Editing a two-helix minibinder against a NifU domain

The target is a bacterial NIF system FeS cluster assembly NifU N-terminal domain-containing protein: MVHKFQTYGKKERMGYPVMQESSDILMGTVREYAEAEKEEVYGEKLFDLNREPTLMGRMENPTSSGIITGHCGETMEIYLRIEGERIEEISFFSDGCASSLACGSVAAELARGKNIDDAAAIEGDTILMVLKGLTEEETHCAYLAAEALHAAIHNWMLRQ

The starting binder is a 63-residue minibinder: MTAKERALRFIETRMQRFAQFADANLARSRERGAEPETLEFIEDFFLDVQEGLKRLKRDTEAR

A model of the two together, with the target as the first chain:
Amino acid sequence: MVHKFQTYGKKERMGYPVMQESSDILMGTVREYAEAEKEEVYGEKLFDLNREPTLMGRMENPTSSGIITGHCGETMEIYLRIEGERIEEISFFSDGCASSLACGSVAAELARGKNIDDAAAIEGDTILMVLKGLTEEETHCAYLAAEALHAAIHNWMLRQ
Amino acid sequence: MTAKERALRFIETRMQRFAQFADANLARSRERGAEPETLEFIEDFFLDVQEGLKRLKRDTEAR
Repeated sequence: MVHKFQTYGKKERMGYPVMQESSDILMGTVREYAEAEKEEVYGEKLFDLNREPTLMGRMENPTSSGIITGHCGETMEIYLRIEGERIEEISFFSDGCASSLACGSVAAELARGKNIDDAAAIEGDTILMVLKGLTEEETHCAYLAAEALHAAIHNWMLRQ
Repeated sequence: MTAKERALRFIETRMQRFAQFADANLARSRERGAEPETLEFIEDFFLDVQEGLKRLKRDTEAR
């Protein structure tokens, strides 16, 4: 980022959060989040992914899907279209809170375009390293998303 | 390798990695001073996931 960013600059210093700028992004880590880069920047960037329509939604005729209901009754659904052992399309749906939506979106973005073996290596910790700002109680949402992804992969394996 | 065998290996890998991961996450939360109620919630969630994986393994073996 974001630079800035808040934090940005180099950010360093910079312990206090700087909210706003938008333009920066997700990147690569880019320079980005910069801000926040450090960590706060990543968190902001990734919460915005919860609102991307192309990754949230139930897929028609998926190759496979996984649905996990968590301890509090939250449901996480992951849908995969797989060709040649590569995830060509992925989407998620959740009836949970903002943290569930963020985790589902991150899981989907991390898995998109990967072969099955690489996607199978995505864990709850992988998602937590990308998302910042979750409370200790909210960390289960990352595991729920990872488990739903793993369930979708498992179901695909059984059809082979 | 058959589809069933591949799926079972995947489940076994998931069970092993999840157990290690759950232990590390709980230890980290204790170190950060999480309240007992929060630790119990996290622990209960991990136990539910582990039970679900055991059930999935049994169901896959029975296919």

The site is mostly helical, spanning target residues D117 to D125 and E136 to L158, with a loop carrying H71 and C72 alongside. Every structure and outcome here is computed, and none has experimental backing. Each design edits the running best, initially the starting binder, and is compared with it.

Problem: What is the predicted impact of F45V on binding strength?

Solution: Predicted binding decreases. In the binder's second helix, F45 lies against target H140, Y143 and L144. Valine keeps H140 and meets H71, but gives up the other contacts with no hydrogen bond in exchange, which may explain the drop.

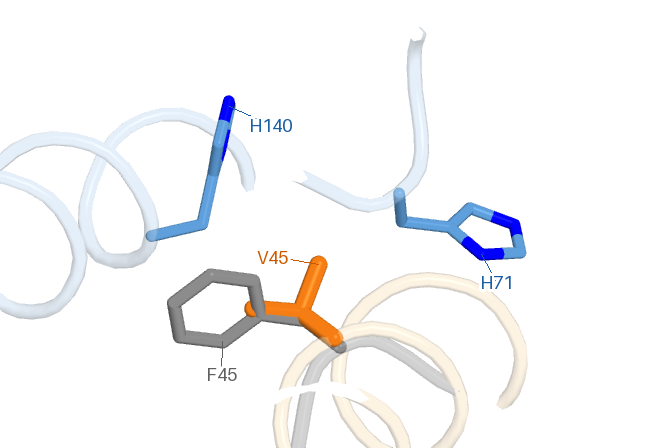
F45V near target H71 and H140, with the old side chain gray, the new one orange and target residues blue. Dashes in these pictures mark polar contacts in a single prediction; the description keeps to bonds found in a majority of the models.

Problem: Is F46I a predicted improvement over the running best?

Solution: No, it's a large step backward. The binder's F46 rests on target Y143, and with isoleucine no reliable bound arrangement emerges. A branched side chain may be a poor substitute for ring-against-ring contact.

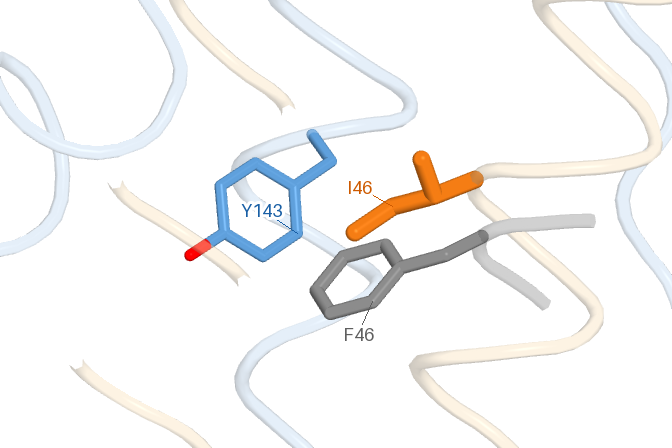
F46I near target Y143, overlaid on the earlier pose.

Problem: Should I expect F10Y/F45Q to boost binding?

Solution: No, expect a decline. F10, in the binder's first helix, nestles among target A120, H150, I153, H154 and M157, and tyrosine loses the histidines. Binder Q45 retains only H140, and the pose shifts. Either edit could be responsible.

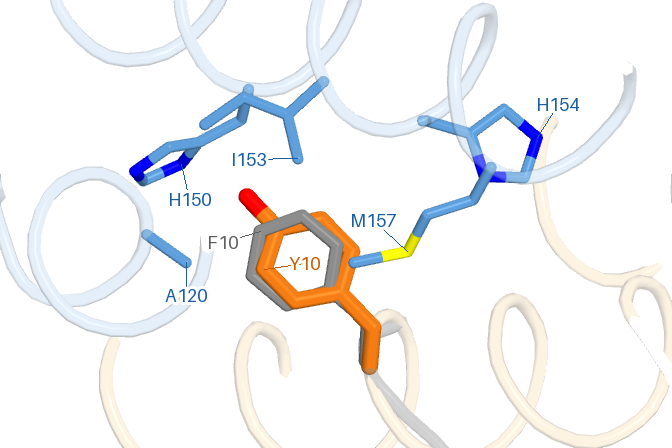
F10Y among target A120, H150, I153, H154 and M157.

Problem: How does A3G/R14T affect predicted binding strength?

Solution: It falls sharply, and the binder has no dependable placement. Previously, binder A3 touches target Q160, while binder R14 pairs with E147 and leans on H150. Threonine lacks arginine's reach and charge, and glycine can loosen a helix, so both are suspects.

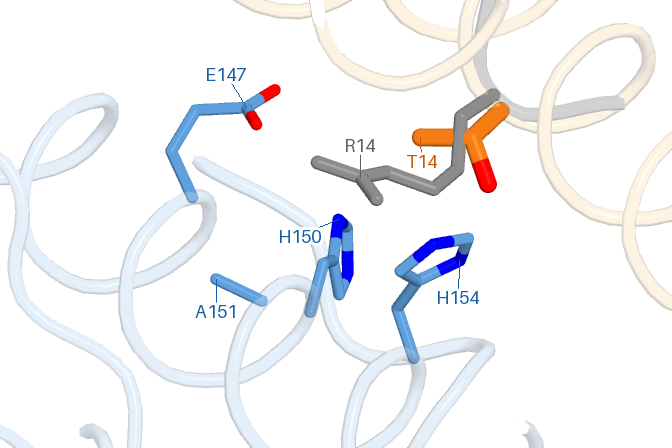
R14T near target E147, H150 and H154, overlaid on the earlier pose.

Problem: Does V49I/Q50Y improve on the running best in predicted binding?

Solution: Yes, and it becomes the running best. Binder I49 touches target E147 as valine does. Binder Q50 has no lasting contact, whereas Y50 reaches target Y8 in a shifted pose. Added nonpolar surface may help, though neither edit is tested alone.

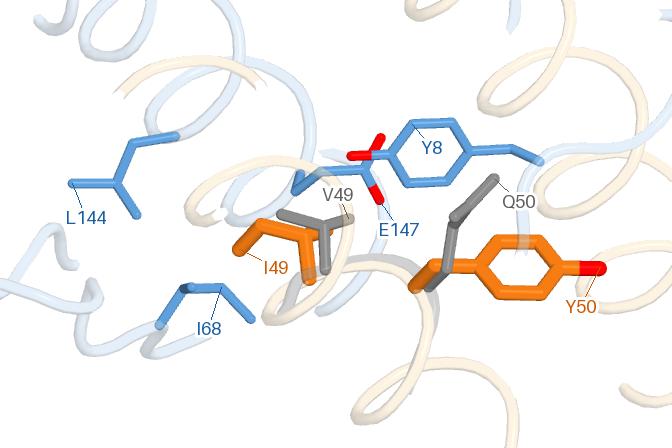
V49I/Q50Y near target Y8, I68, L144 and E147.

Problem: Should I expect tighter binding from F21W?

Solution: No, expect a steep decline. In the running best, first-helix F21 touches target E123. Tryptophan adds target D125 and Y143, while binder F45 loses Y143. The larger ring may crowd this acidic patch, so more contact need not be better.

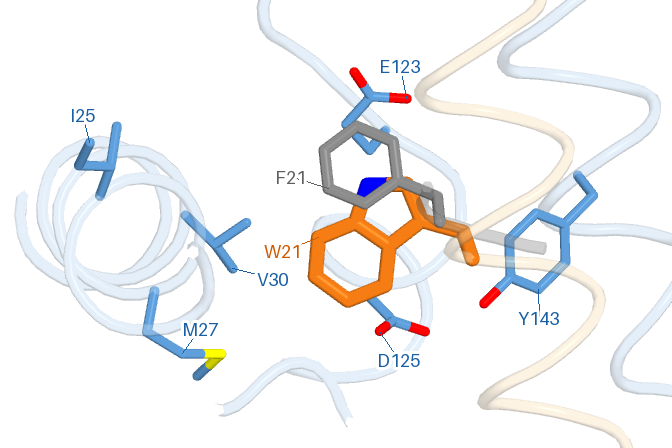
F21W near target E123, D125 and Y143.

Problem: What does F21N do to predicted binding strength?

Solution: It increases, and the edit is carried forward. The binder's asparagine hydrogen-bonds to target E123, where phenylalanine only rests against it. A polar amide plausibly suits a carboxylate better than a greasy ring does.

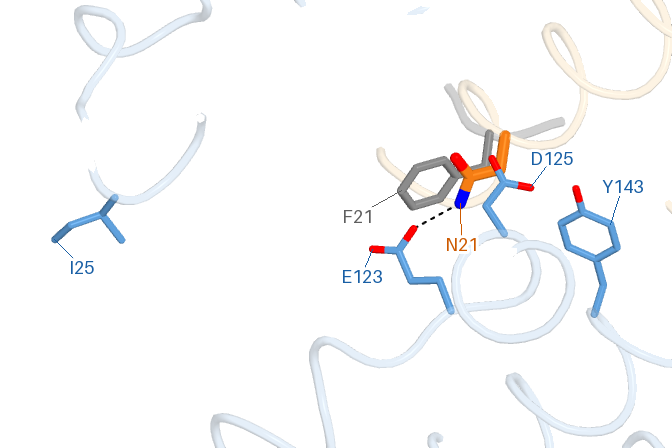
F21N near target E123, D125 and Y143.

Problem: Is K54E a predicted improvement?

Solution: No, it's on par and is not kept. Neither lysine nor glutamate at this second-helix position holds a target contact. Binder E43 loses its salt bridge to target K4, apparently at little cost.

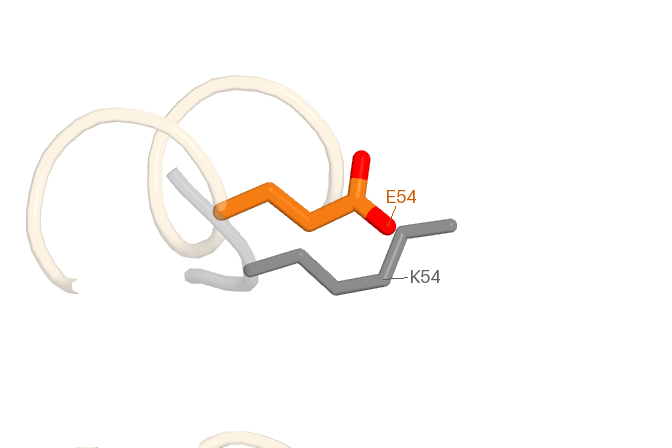
K54E, with no target residue close enough to draw.

Problem: Should I expect S29D to strengthen binding?

Solution: No, expect a large decline. The binder's S29 hydrogen-bonds to target E136, and aspartate instead puts a negative charge beside that glutamate. Repulsion is the likely cause. Binder F41 also loses target E137, and binder E43 loses K4.

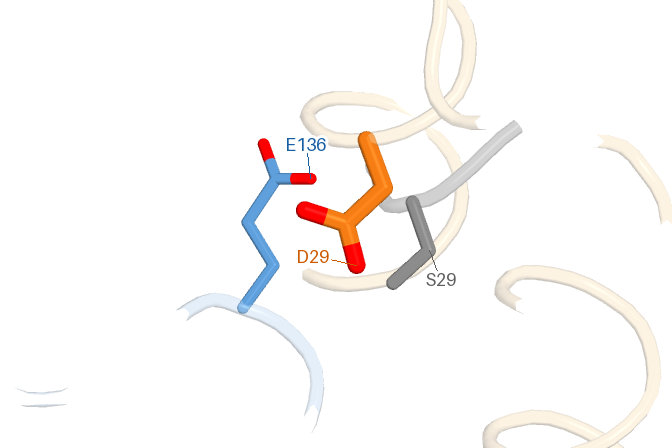
S29D beside target E136.

Problem: What is the predicted impact of A19S?

Solution: Binding is essentially unaffected, and the running best stays. First-helix A19 touches target F5, while serine has no consistent partner. The pose shifts and binder F46 also leaves F5, suggesting that this edge contact is dispensable.

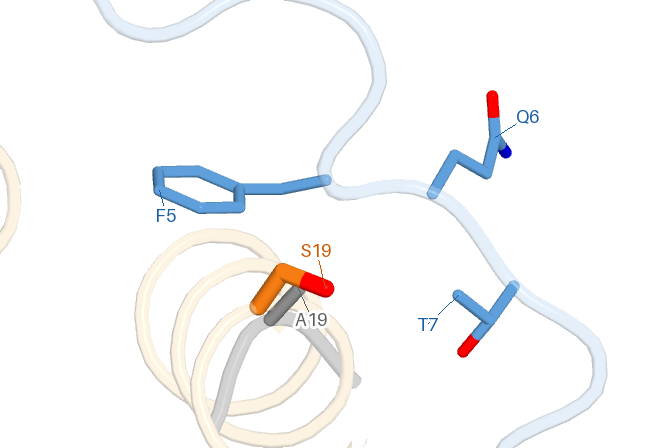
A19S near target F5, Q6 and T7.

Problem: Is R17E/R30Q/E43R/R63E predicted to beat the running best?

Solution: No, it's far behind. Binder R17's salt bridge with target E123 becomes a meeting of like charges. E43R loses target K4, R63E loses target L158, and binder position 30 makes no stable contact either way. The pose shifts. Repulsion at E123 is a plausible cause, but it is not isolated.

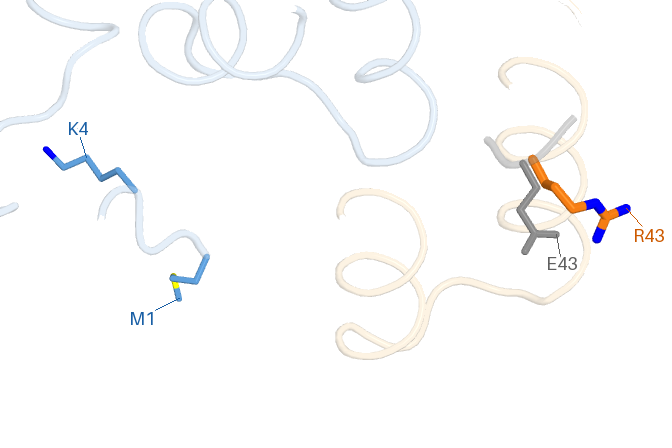
E43R near target M1 and K4.

Problem: Should I expect a boost from I11N/R14W/Q16M/F41L?

Solution: No, expect a heavy loss. Binder N11 only grazes target H154, which isoleucine sits against. Binder W14 spreads over target E123, A146, E147 and H150, hydrogen-bonding to E147 but giving up the salt bridge. Binder M16 gains target Y16, and binder L41 loses H140. In the shifted pose, the gains seem not to repay the losses.

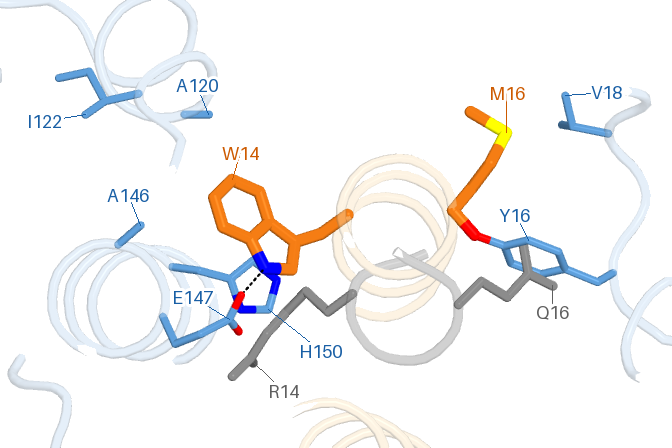
R14W/Q16M near target Y16, A146, E147 and H150.

Problem: How does I11L/N21Q/T38I/E40A change predicted binding strength?

Solution: It increases, giving a new running best. The binder's longer Q21 lies along target E123, D125 and Y143 and hydrogen-bonds to the backbone of G124 and D125. Binder L11 keeps target H154, binder I38 keeps E137, and binder position 40 still has no regular partner. Glutamine's reach is an appealing explanation, but the edits share the credit.

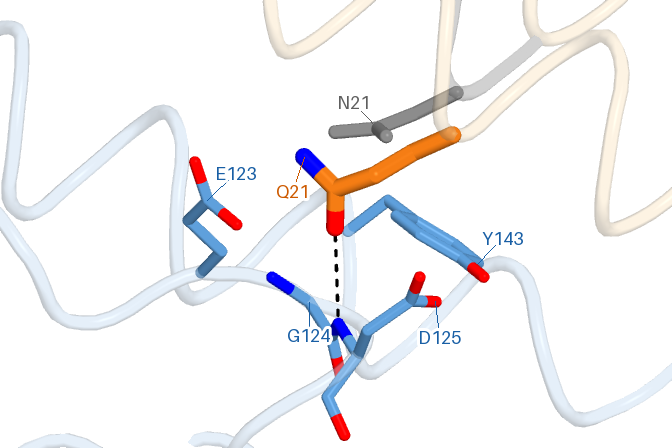
N21Q near target E123, G124, D125 and Y143.

Problem: Is Q21F/F45H/L56M/R63Q a predicted improvement?

Solution: No, it's a big step backward. Binder F21 cannot make glutamine's hydrogen bonds, and binder H45 loses target Y143 and L144. Binder M56 adds target A151 to H154, while binder Q63 scarcely reaches L158. The pose also shifts. The result fits a polar preference at position 21 without proving it.

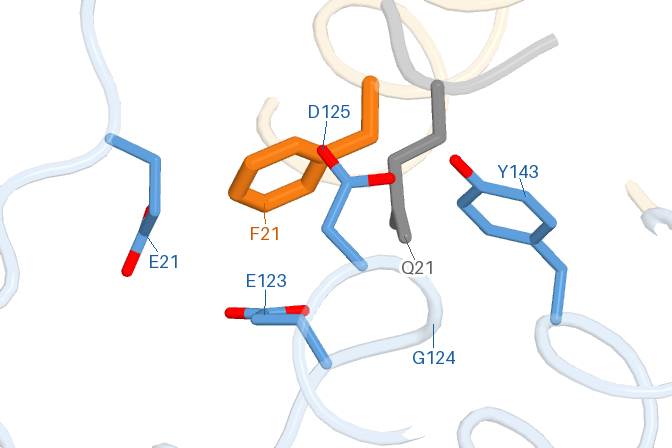
Q21F near target E123, G124, D125 and Y143.

Problem: Should I expect F46P to boost binding?

Solution: No, expect a decline. The binder's F46 contacts target F5 and Y143, and proline holds neither. The pose shifts, and binder N25 loses its hydrogen bond to Y143. Both the missing ring and proline's tendency to disrupt helices probably contribute.

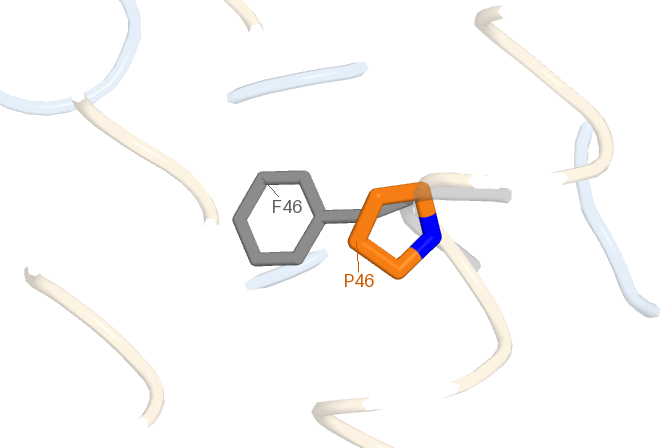
F46P, with no target residue close enough to draw.

Problem: What is the predicted effect of Q16I/F45N?

Solution: Binding is about the same, so neither edit is kept. Binder I16 touches target Y16 as glutamine does. Binder N45 loses target Y143 and L144 but hydrogen-bonds to H140, while binder F18 picks up Y143. These gains, or I16 itself, may compensate, even though binder R6 also loses its salt bridges to target E85 and D117.

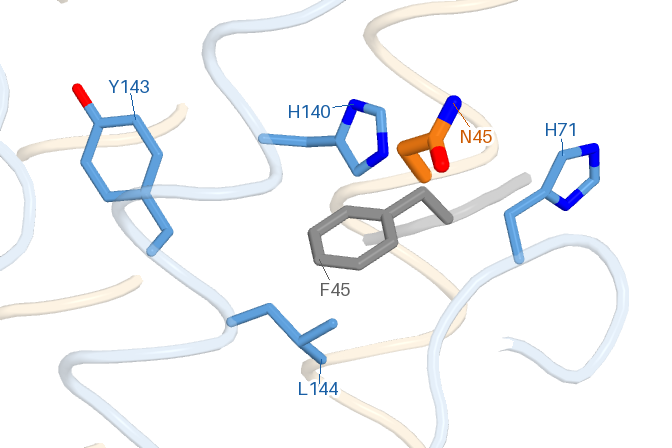
F45N near target H71, H140, Y143 and L144.

Problem: Is A7Q predicted to improve on the running best?

Solution: No, it's a major step backward. First-helix A7 sits against target L158. Glutamine keeps that contact and hydrogen-bonds to the backbone of target M157, but binder A3 loses Q160, R14 loses its bond to the E147 backbone, and F41 loses H71. The longer side chain may prop the binder away.

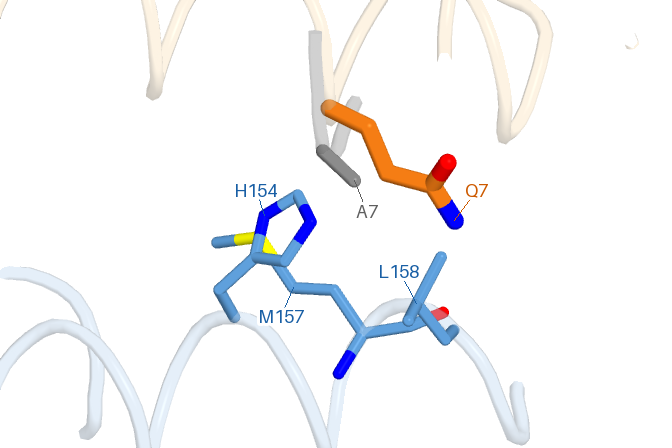
A7Q near target H154, M157 and L158.

The overall best is the I11L/N21Q/T38I/E40A design, which inherits V49I/Q50Y and is predicted to bind far better than the start, with a confidently modelled interface: MTAKERALRFLETRMQRFAQQADANLARSRERGAEPEILAFIEDFFLDIYEGLKRLKRDTEAR

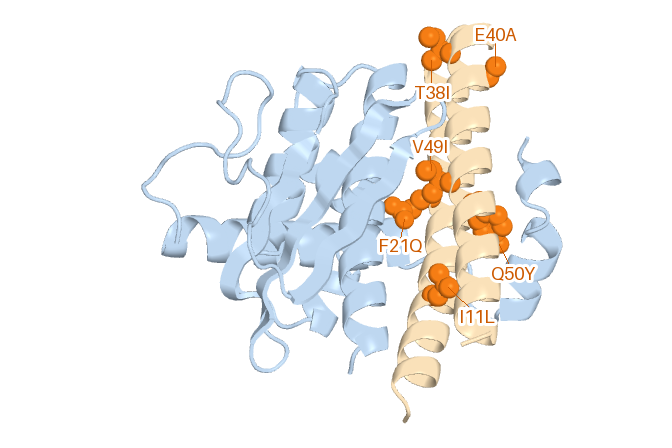
The final complex, with the target pale blue, the binder pale orange and side chains changed from the start as orange spheres.

The predictions favor a nonpolar face against the target's H150 to L158 stretch, supplied by binder F10, L11 and L56, with small alanine at position 7. They favor keeping the ring of binder F46 against target Y143. Binder F41 and F45 cover target H71 and H140, although asparagine at 45 is tolerated alongside Q16I. The binder's I49/Q50Y combination helps as a pair, with Y50 finally resting on target F5.

Toward the target's acidic residues, the predictions favor hydrogen-bond donors and positive charge: an amide at binder position 21 by E123 and D125, serine at 29 by E136, and arginines at 14 and 17 by E147 and E123, though those arginines are only changed alongside other edits. They disfavor negative charge facing these residues, bulky rings at 21, glutamine at 7, and valine at 45 or isoleucine or proline at 46. Binder positions 19 and 54 appear more forgiving.